# Side-chain swaps in a nanobody against a Pooideae ADF-H domain protein

The target is an ADF-H domain-containing protein from Pooideae: MANASSGAGVHDDCNLRFVELKSKRLHRFITYKLENQKEIVVENIGERTATYEDFVSKLPENDCRFAVYDFDFFTAEDVPKSRIFYIFWSPDTAKVRSKMLYASSNEKFKRMLDGIQVEMQATDPSEISIDEIKDRAR

The starting nanobody, numbered sequentially along its chain, is: QVKLEESGGGLVQAGGSLRLSCAASGSISSITFTGWFRQAPGKEREFVADISSEDDDTYYADSVKGRFTIYRDNYKNTVYLQMNSLKPEDTAVYYCNAFDSSLLKNYWGQGTQVTVSS

Predicted structure:
């Protein structure tokens, strides 16, 4: 039987800001956090001028996050392209209960953000290095 | 593969008590937490309580602290939720949950209904 609702609640702003990123290209990235063990909320919004390093700096060393990043690149034929990445940030140093709570909400939250093109899970910055992002974008 | 089977739900008057049980089977050696979530009609599933497989450390949502107690019986691979001083607001389907931290994977039971009448 399909589970109509699983995981934490999702604040309306989460999808609203994602649609701005996807459709209006207003944001470079968005980070999301689980607030009070109940609700996913928008945490940080990166402007289009933000660098990838700016984005990574917003990922806490000792806690989990969800994030989206709108990555611009050029193909080998110099054609401009973009890919919207979804990143489940779950560092090894996060508390295990935090990992559990985020993991329980990951699939539902990811599905609510219509238009994600690349999905990644990462436990340290090397797993989401700019080279790794470039490889996955192709 | 982990399988979870809940039992112990039912209808009870406000102020009453119920004990839920969750029996775990399968590949359970890497399970870090076992616990309970609940989902009321029209609401999202919310955390209730869990217990650590390593040191029996427990954690409770604020809404149930002092009224609910989670504990385990390792001989039966079973976790219990003793629910006392039940309120109509506790009415929900209660789901057993087990978390494997190495896989970052949550397993879910099929749920047991708890209904608290005024």
């Amino acid at each position: 039987m399909a589970n109509a609702s699983s995981g934490a609640g999702v604040h309306d702003d989460c999808n609203l800001r994602f649609v701005e990123l996807k459709s209006k290209r207003l944001h470079r990235f968005i980070t999301y956090k689980l607030e009070n063990q109940k609700e996913i909320v928008v945490e940080n919004i990166g402007e289009r001028t933000a660098t990838y390093e700016d984005f990574v700096s917003k990922l806490p060393e000792n806690d989990c996050r969800f994030a989206v990043y709108d990555f611009d690149f050029f193909t080998a034929e110099d054609v401009p392209k973009s890919r919207i990445f979804y990143i489940f940030w779950s560092p090894d140093t996060a508390k295990v209960r935090s990992k559990m709570l985020y993991a329980s909400s990951n699939e539902k939250f990811k599905r609510m953000l219509d238009g994600i093109q690349v999905e990644m899970q990462a436990t340290d910055p090397s797993e989401i290095s700019i080279d790794e992002i470039k490889d996955r974008a192709r | 593969q982990v399988k979870l089977e809940e039992s112990g739900g039912g209808l009870v008057q406000a102020g009453g008590s119920l004990r839920l049980s969750c029996a775990a089977s399968g590949s359970i050696s890497s399970i870090t937490f076992t616990g309970w979530f609940r989902q009321a009609p029209g609401k999202e599933r919310e955390f209730v309580a869990d217990i650590s497989s390593e040191d029996d450390d427990t954690y409770y949502a604020d809404s149930v602290k002092g009224r609910f107690t989670i504990y385990r019986d390792n001989y039966k691979n079973t976790v219990y939720l003793q629910m006392n001083s039940l309120k109509p607001e506790d009415t929900a389907v209660y789901y057993c949950n087990a978390f494997d931290s190495s896989l970052l994977k949550n397993y879910w039971g099929q749920g047991t209904q708890v209904t608290v009448s005024s």

All structures and binding outcomes here are predictions from a model, not measurements.

## Asp57Glu and Asn106Val

What happens when the nanobody carries glutamate in place of Asp57 in CDR2 and valine in place of Asn106 in CDR3? The variant is expected to be a stronger binder and becomes the parent sequence.

Asp57 only grazes target Arg97, and glutamate finds no lasting partner. Asn106 hydrogen-bonds to the backbone of target Met100 and rests on Ser104, whereas valine gives up that bond and lies against Ala103 and Ser104. The pose shifts, loosening the nanobody's Phe37 and Phe47 from this target helix. These contacts do not clearly explain the gain, and neither swap can be credited alone.

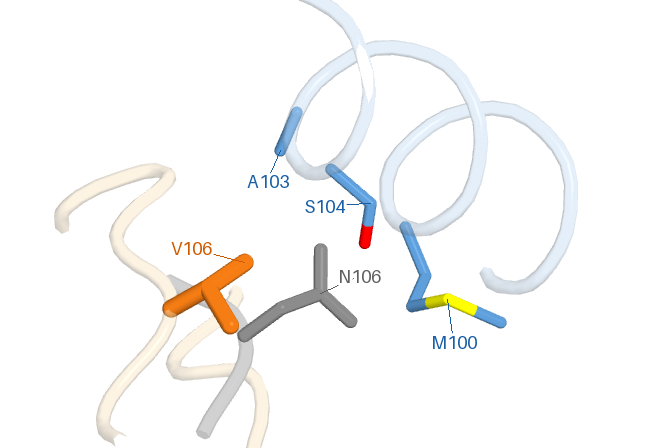
Valine in place of Asn106 beside target Met100, Ala103 and Ser104, with the old side chain gray, the new one orange and the target's residues blue. These views use one predicted model apiece and draw its polar contacts as dashes; the discussion ignores those that don't recur across predictions.

## Tyr59Met and Phe99Asp

How does the binder fare with methionine in place of Tyr59 in CDR2 and aspartate in place of Phe99 in CDR3? It is far less likely to bind, by the model, and finds no reliable pose. In the parent sequence, Tyr59 leans on target Arg97, while Phe99 covers target Val96, Lys99, Met100 and Ala103. Burying a charge on that largely nonpolar patch is probably costly, though the methionine may contribute.

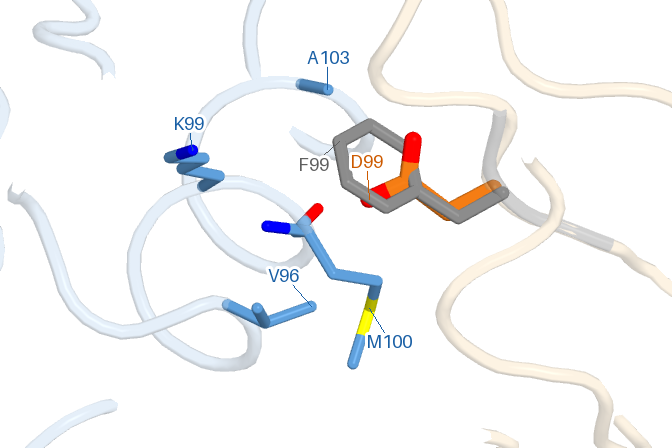
Aspartate in place of Phe99, laid onto the earlier pose near target Val96, Lys99, Met100 and Ala103.

## Asp50Tyr and Tyr59Phe

What about tyrosine in place of Asp50 and phenylalanine in place of Tyr59, both in CDR2? The calculation disfavors the pair and cannot place the binder with confidence. Both original residues meet target Arg97, Asp50 through a salt bridge. Removing that charge is a plausible cause, but Tyr59 loses its hydroxyl at the same time.

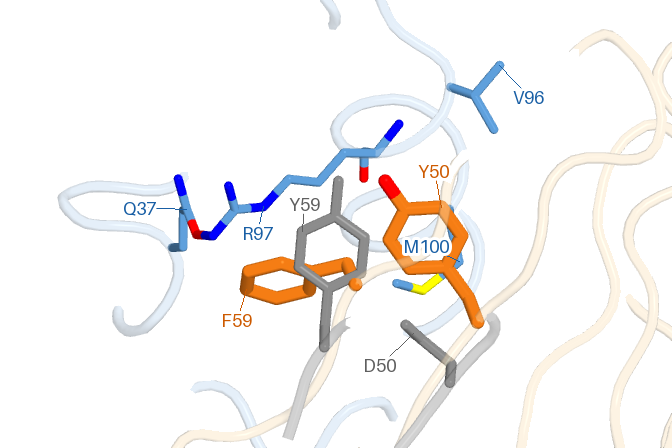
Tyrosine in place of Asp50 and phenylalanine in place of Tyr59, near target Gln37, Arg97 and Met100.

## Asp50Trp and Leu104Ile

What follows from tryptophan in place of Asp50, with isoleucine in place of Leu104 in CDR3? A weaker binder is expected. Tryptophan lies against target Arg97 and Met100 but cannot form the salt bridge. Where leucine touches target Ser90, isoleucine also reaches Phe88, Gln121 and Thr123. In the shifted pose, the backbones of binder residues 103 and 104 hydrogen-bond to Gln121. The added contacts may simply not repay the lost charge pair.

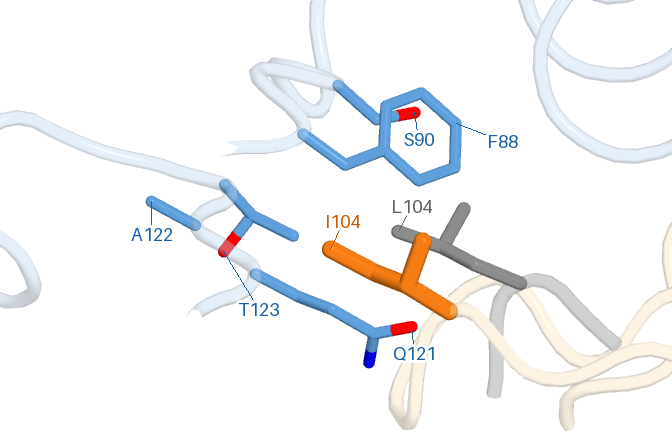
Isoleucine in place of Leu104, with target Phe88, Ser90, Gln121, Ala122 and Thr123.

## Tyr59Asp

What does aspartate in place of Tyr59 do on its own? The swap is computed to be unfavorable. Like tyrosine, aspartate touches target Arg97, and it adds a salt bridge, so the contacts alone do not explain the decline. Perhaps a broad ring suits the arginine better than a second acid beside the binder's Asp50.

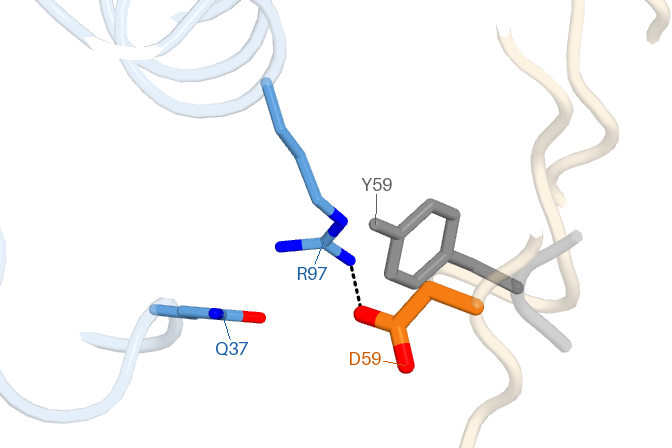
Aspartate in place of Tyr59, with target Gln37 and Arg97.

## Phe99Leu and Leu103Arg

How does CDR3 respond to leucine in place of Phe99 and arginine in place of Leu103? The variant is strongly disfavored by the calculation, and its pose is uncertain. Leucine offers less surface than the ring that spans the target helix from Val96 to Ala103. Leu103 only brushes target Gln121, yet arginine brings a charge to the edge of the interface. Either could matter.

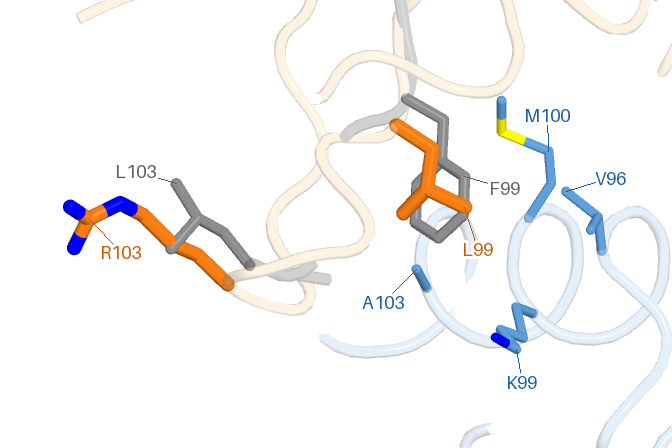
Leucine in place of Phe99 and arginine in place of Leu103, with target Val96, Lys99, Met100 and Ala103.

## Phe33Glu and Glu54Ile

And glutamate in place of Phe33 in CDR1, with isoleucine in place of Glu54 in CDR2? By the model, binding becomes less likely, and no dependable pose emerges. Phe33 sits against target Val96, Arg97 and Met100, while Glu54 hardly reaches Val96. Despite the nearby arginine, an acid probably suits the nonpolar valine and methionine poorly, though the swaps cannot be separated.

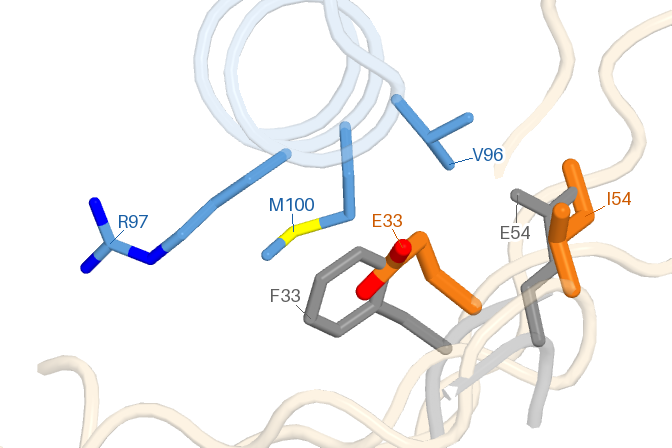
Glutamate in place of Phe33 and isoleucine in place of Glu54, with target Val96, Arg97 and Met100.

## Glu54Asp and Phe99Leu

What if aspartate in place of Glu54 accompanies leucine in place of Phe99? This variant is expected to bind more weakly and has no trustworthy pose. The first swap keeps the charge at a position that scarcely meets target Val96. Suspicion therefore falls on losing the ring over the target helix, although that is not tested alone.

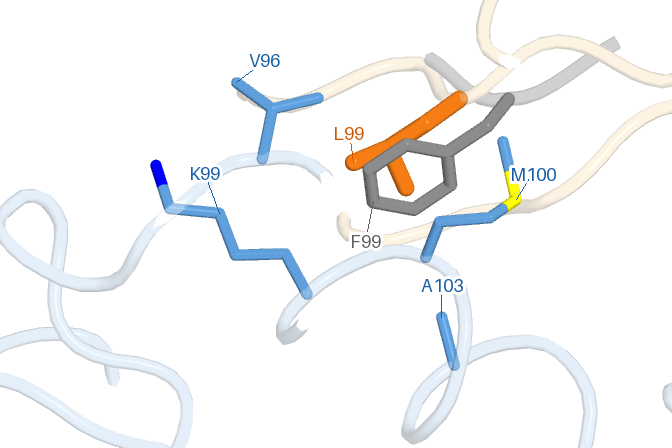
Leucine in place of Phe99, with target Val96, Lys99, Met100 and Ala103.

## Thr32Ile and Phe99Tyr

What comes of isoleucine in place of Thr32 in CDR1 and tyrosine in place of Phe99? The combination is computed to be unfavorable, with no settled pose. Thr32 rests on target Val96, which Phe99 also touches. Tyrosine keeps the ring, but its hydroxyl may be hard to accommodate against the helix. The bulkier isoleucine could also play a part.

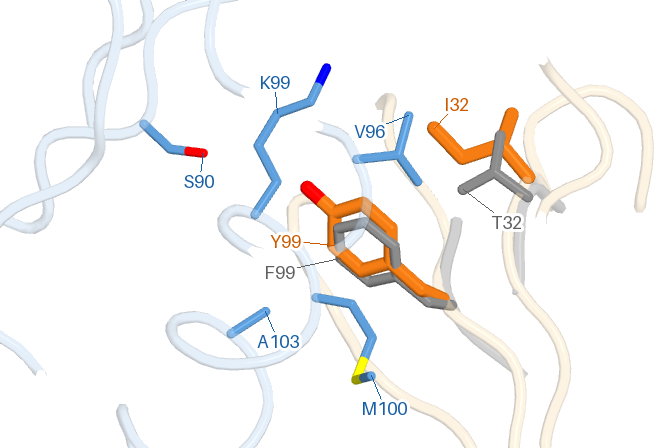
Tyrosine in place of Phe99 and isoleucine in place of Thr32, with target Ser90, Val96, Lys99, Met100 and Ala103.

## Leu104Ser

What is the effect of serine in place of Leu104? A much weaker binder is expected, and the model cannot position it reliably. Leucine's steady contact is only with target Ser90, yet this lone swap suggests that its nonpolar bulk matters, either for filling space there or for shaping CDR3.

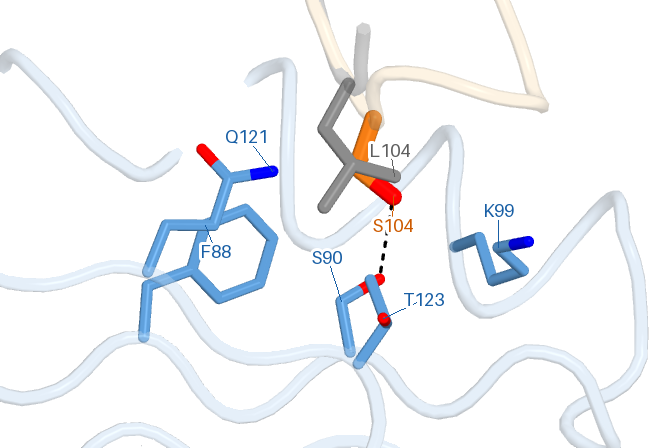
Serine in place of Leu104, with target Phe88, Ser90, Lys99, Gln121 and Thr123.

## Phe33Leu

What about leucine in place of Phe33? The calculation favors it, and the variant becomes the parent sequence. Leucine keeps the ring's contacts with target Val96, Arg97 and Met100. The binder's framework Phe37 regains target Met100, while its Thr32 slips off Val96. A smaller side chain that is still nonpolar may let the helix settle closer to the framework.

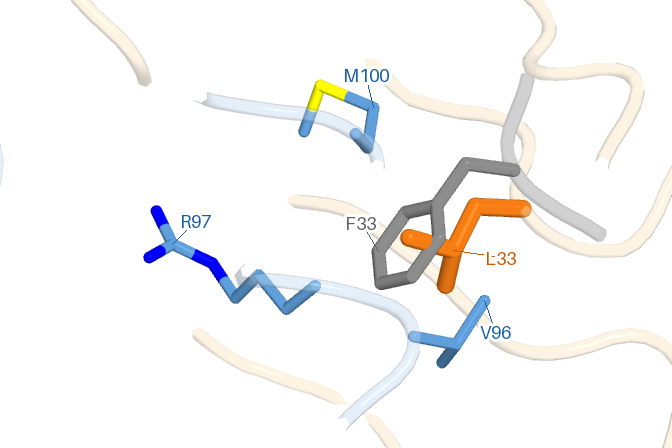
Leucine in place of Phe33, with target Val96, Arg97 and Met100.

## Thr32Ile

What does isoleucine in place of Thr32 do alone? The variant is about as likely to bind, by the model, so the parent sequence stays. Isoleucine turns a glancing contact with target Val96 into a steady one, and the binder's Val106 and Trp108 reach target Met100 and Ala4, respectively. However, the binder's Phe99 leaves Val96, and its Glu44 loses a salt bridge to target Lys108. Gains and losses seem to cancel.

This also points toward the tyrosine as the trouble in the earlier pairing, though the parent sequence has since changed.

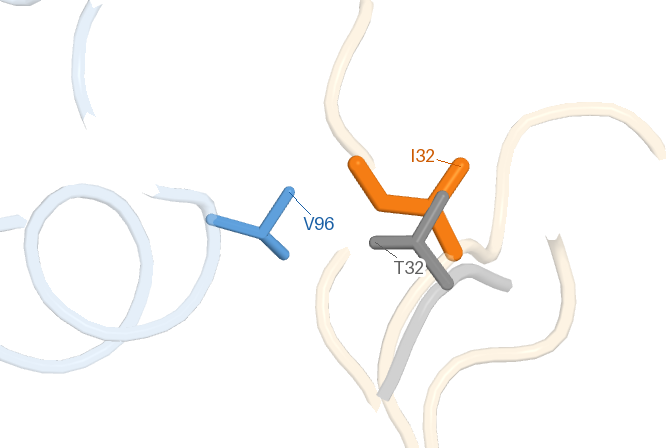
Isoleucine in place of Thr32, with target Val96.

## Asp50Glu

How much does glutamate in place of Asp50 change? It is computed to be highly unfavorable. Glutamate keeps the salt bridge to target Arg97 and also lies against that residue, but the bridge from the binder's Glu44 to target Lys108 disappears. The extra carbon may nudge the binder out of position, though the contacts only partly account for so large a drop.

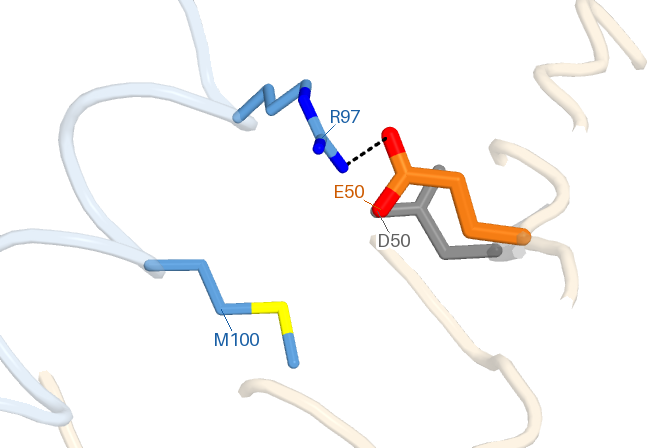
Glutamate in place of Asp50, with target Arg97 and Met100.

## Leu33Ile and Ser101Leu

What happens with isoleucine in place of Leu33 and, in CDR3, leucine in place of Ser101? The variant is disfavored by the calculation. Isoleucine keeps target Val96 and Met100 but loses Arg97. The new leucine reaches target Val96 and Lys99, where serine had no stable contact. Meanwhile, the binder's Phe37 parts from target Met100, and its Leu104 from target Ser90. Either the altered branching or the added bulk could be disturbing the fit.

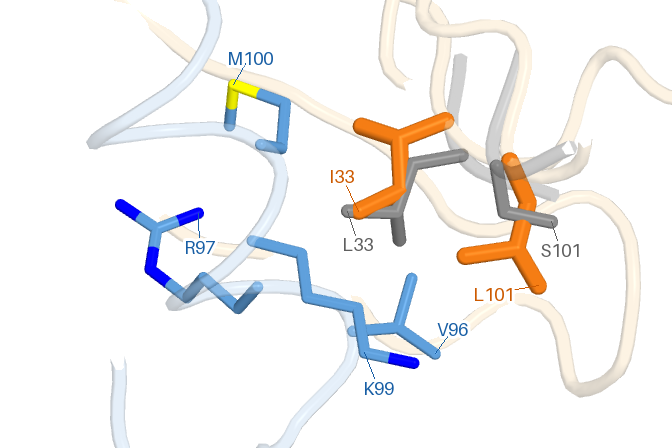
Isoleucine in place of Leu33 and leucine in place of Ser101, with target Val96, Arg97, Lys99 and Met100.

## Leu104Ile and Val106Asn

How does the binder fare with isoleucine in place of Leu104 and asparagine in place of Val106? It is more likely to bind, by the model, and both swaps are kept.

In this parent sequence, leucine touches target Phe88, Ser90 and Gln121, and isoleucine retains the first two. Asparagine gives up valine's contact with target Ala103, stays on Ser104 and restores the hydrogen bond to the Met100 backbone. The binder's Phe37 regains target Leu101, while its Phe99 loses target Ala103. The restored bond may help, but each residue at 106 features in a favored pair, so neither is shown to be superior.

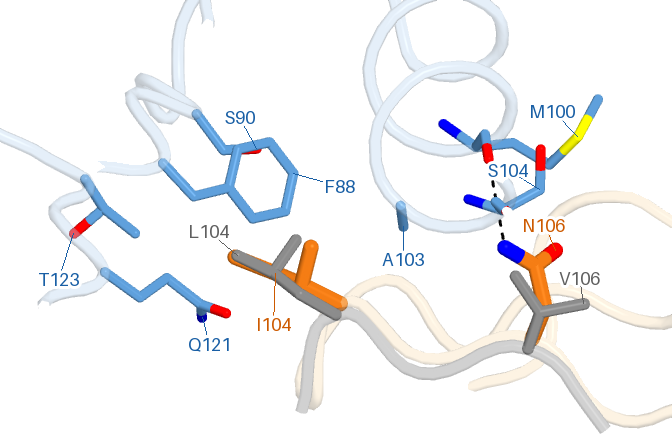
Isoleucine in place of Leu104 and asparagine in place of Val106, with target Phe88, Ser90, Met100, Ala103, Ser104, Gln121 and Thr123.

## What the predictions favor against this target

The best design overall is: QVKLEESGGGLVQAGGSLRLSCAASGSISSITLTGWFRQAPGKEREFVADISSEDDETYYADSVKGRFTIYRDNYKNTVYLQMNSLKPEDTAVYYCNAFDSSLIKNYWGQGTQVTVSS

It differs from the start by Leu33, Glu57 and Ile104. It is expected to be a much stronger binder, though its predicted interface is only moderately confident.

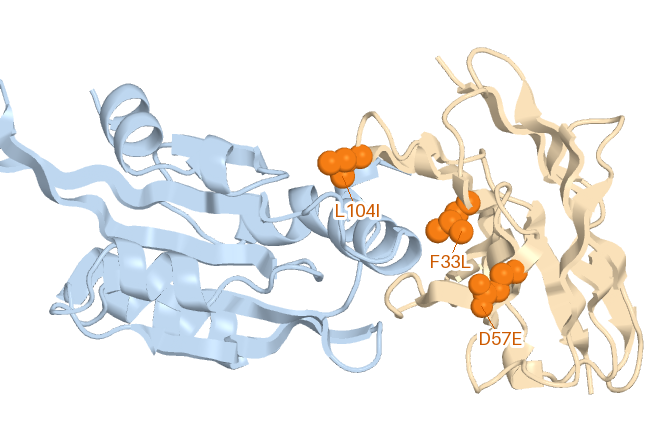
The final complex, with the target pale blue, the binder pale orange and the side chains that differ from the start as orange spheres.

The predictions favor nonpolar cover for the target helix around Val96, Met100 and Leu101, supplied by the binder's Leu33, Phe99 and framework Phe37 and Phe47. Leucine is preferred to phenylalanine at 33. Every variant that replaces Phe99 is disfavored, though each carries a second swap.

Target Arg97 is best served by the binder's short, acidic Asp50 together with Tyr59, which also hydrogen-bonds to target Gln37. Binder position 104 calls for a branched nonpolar side chain against target Phe88 and Ser90, while 106 accepts asparagine or valine. At the rim, the binder's Glu44 pairs with target Lys108, Arg45 meets target Ser6, and Trp108 meets target Ser104, all untested by swaps.

The calculations argue against lengthening Asp50, putting an acid at 59 or shrinking 104 to serine. Less directly, they also argue against rings at 50 and acids at 33 or 99. An added contact or salt bridge is not enough to make a variant favorable.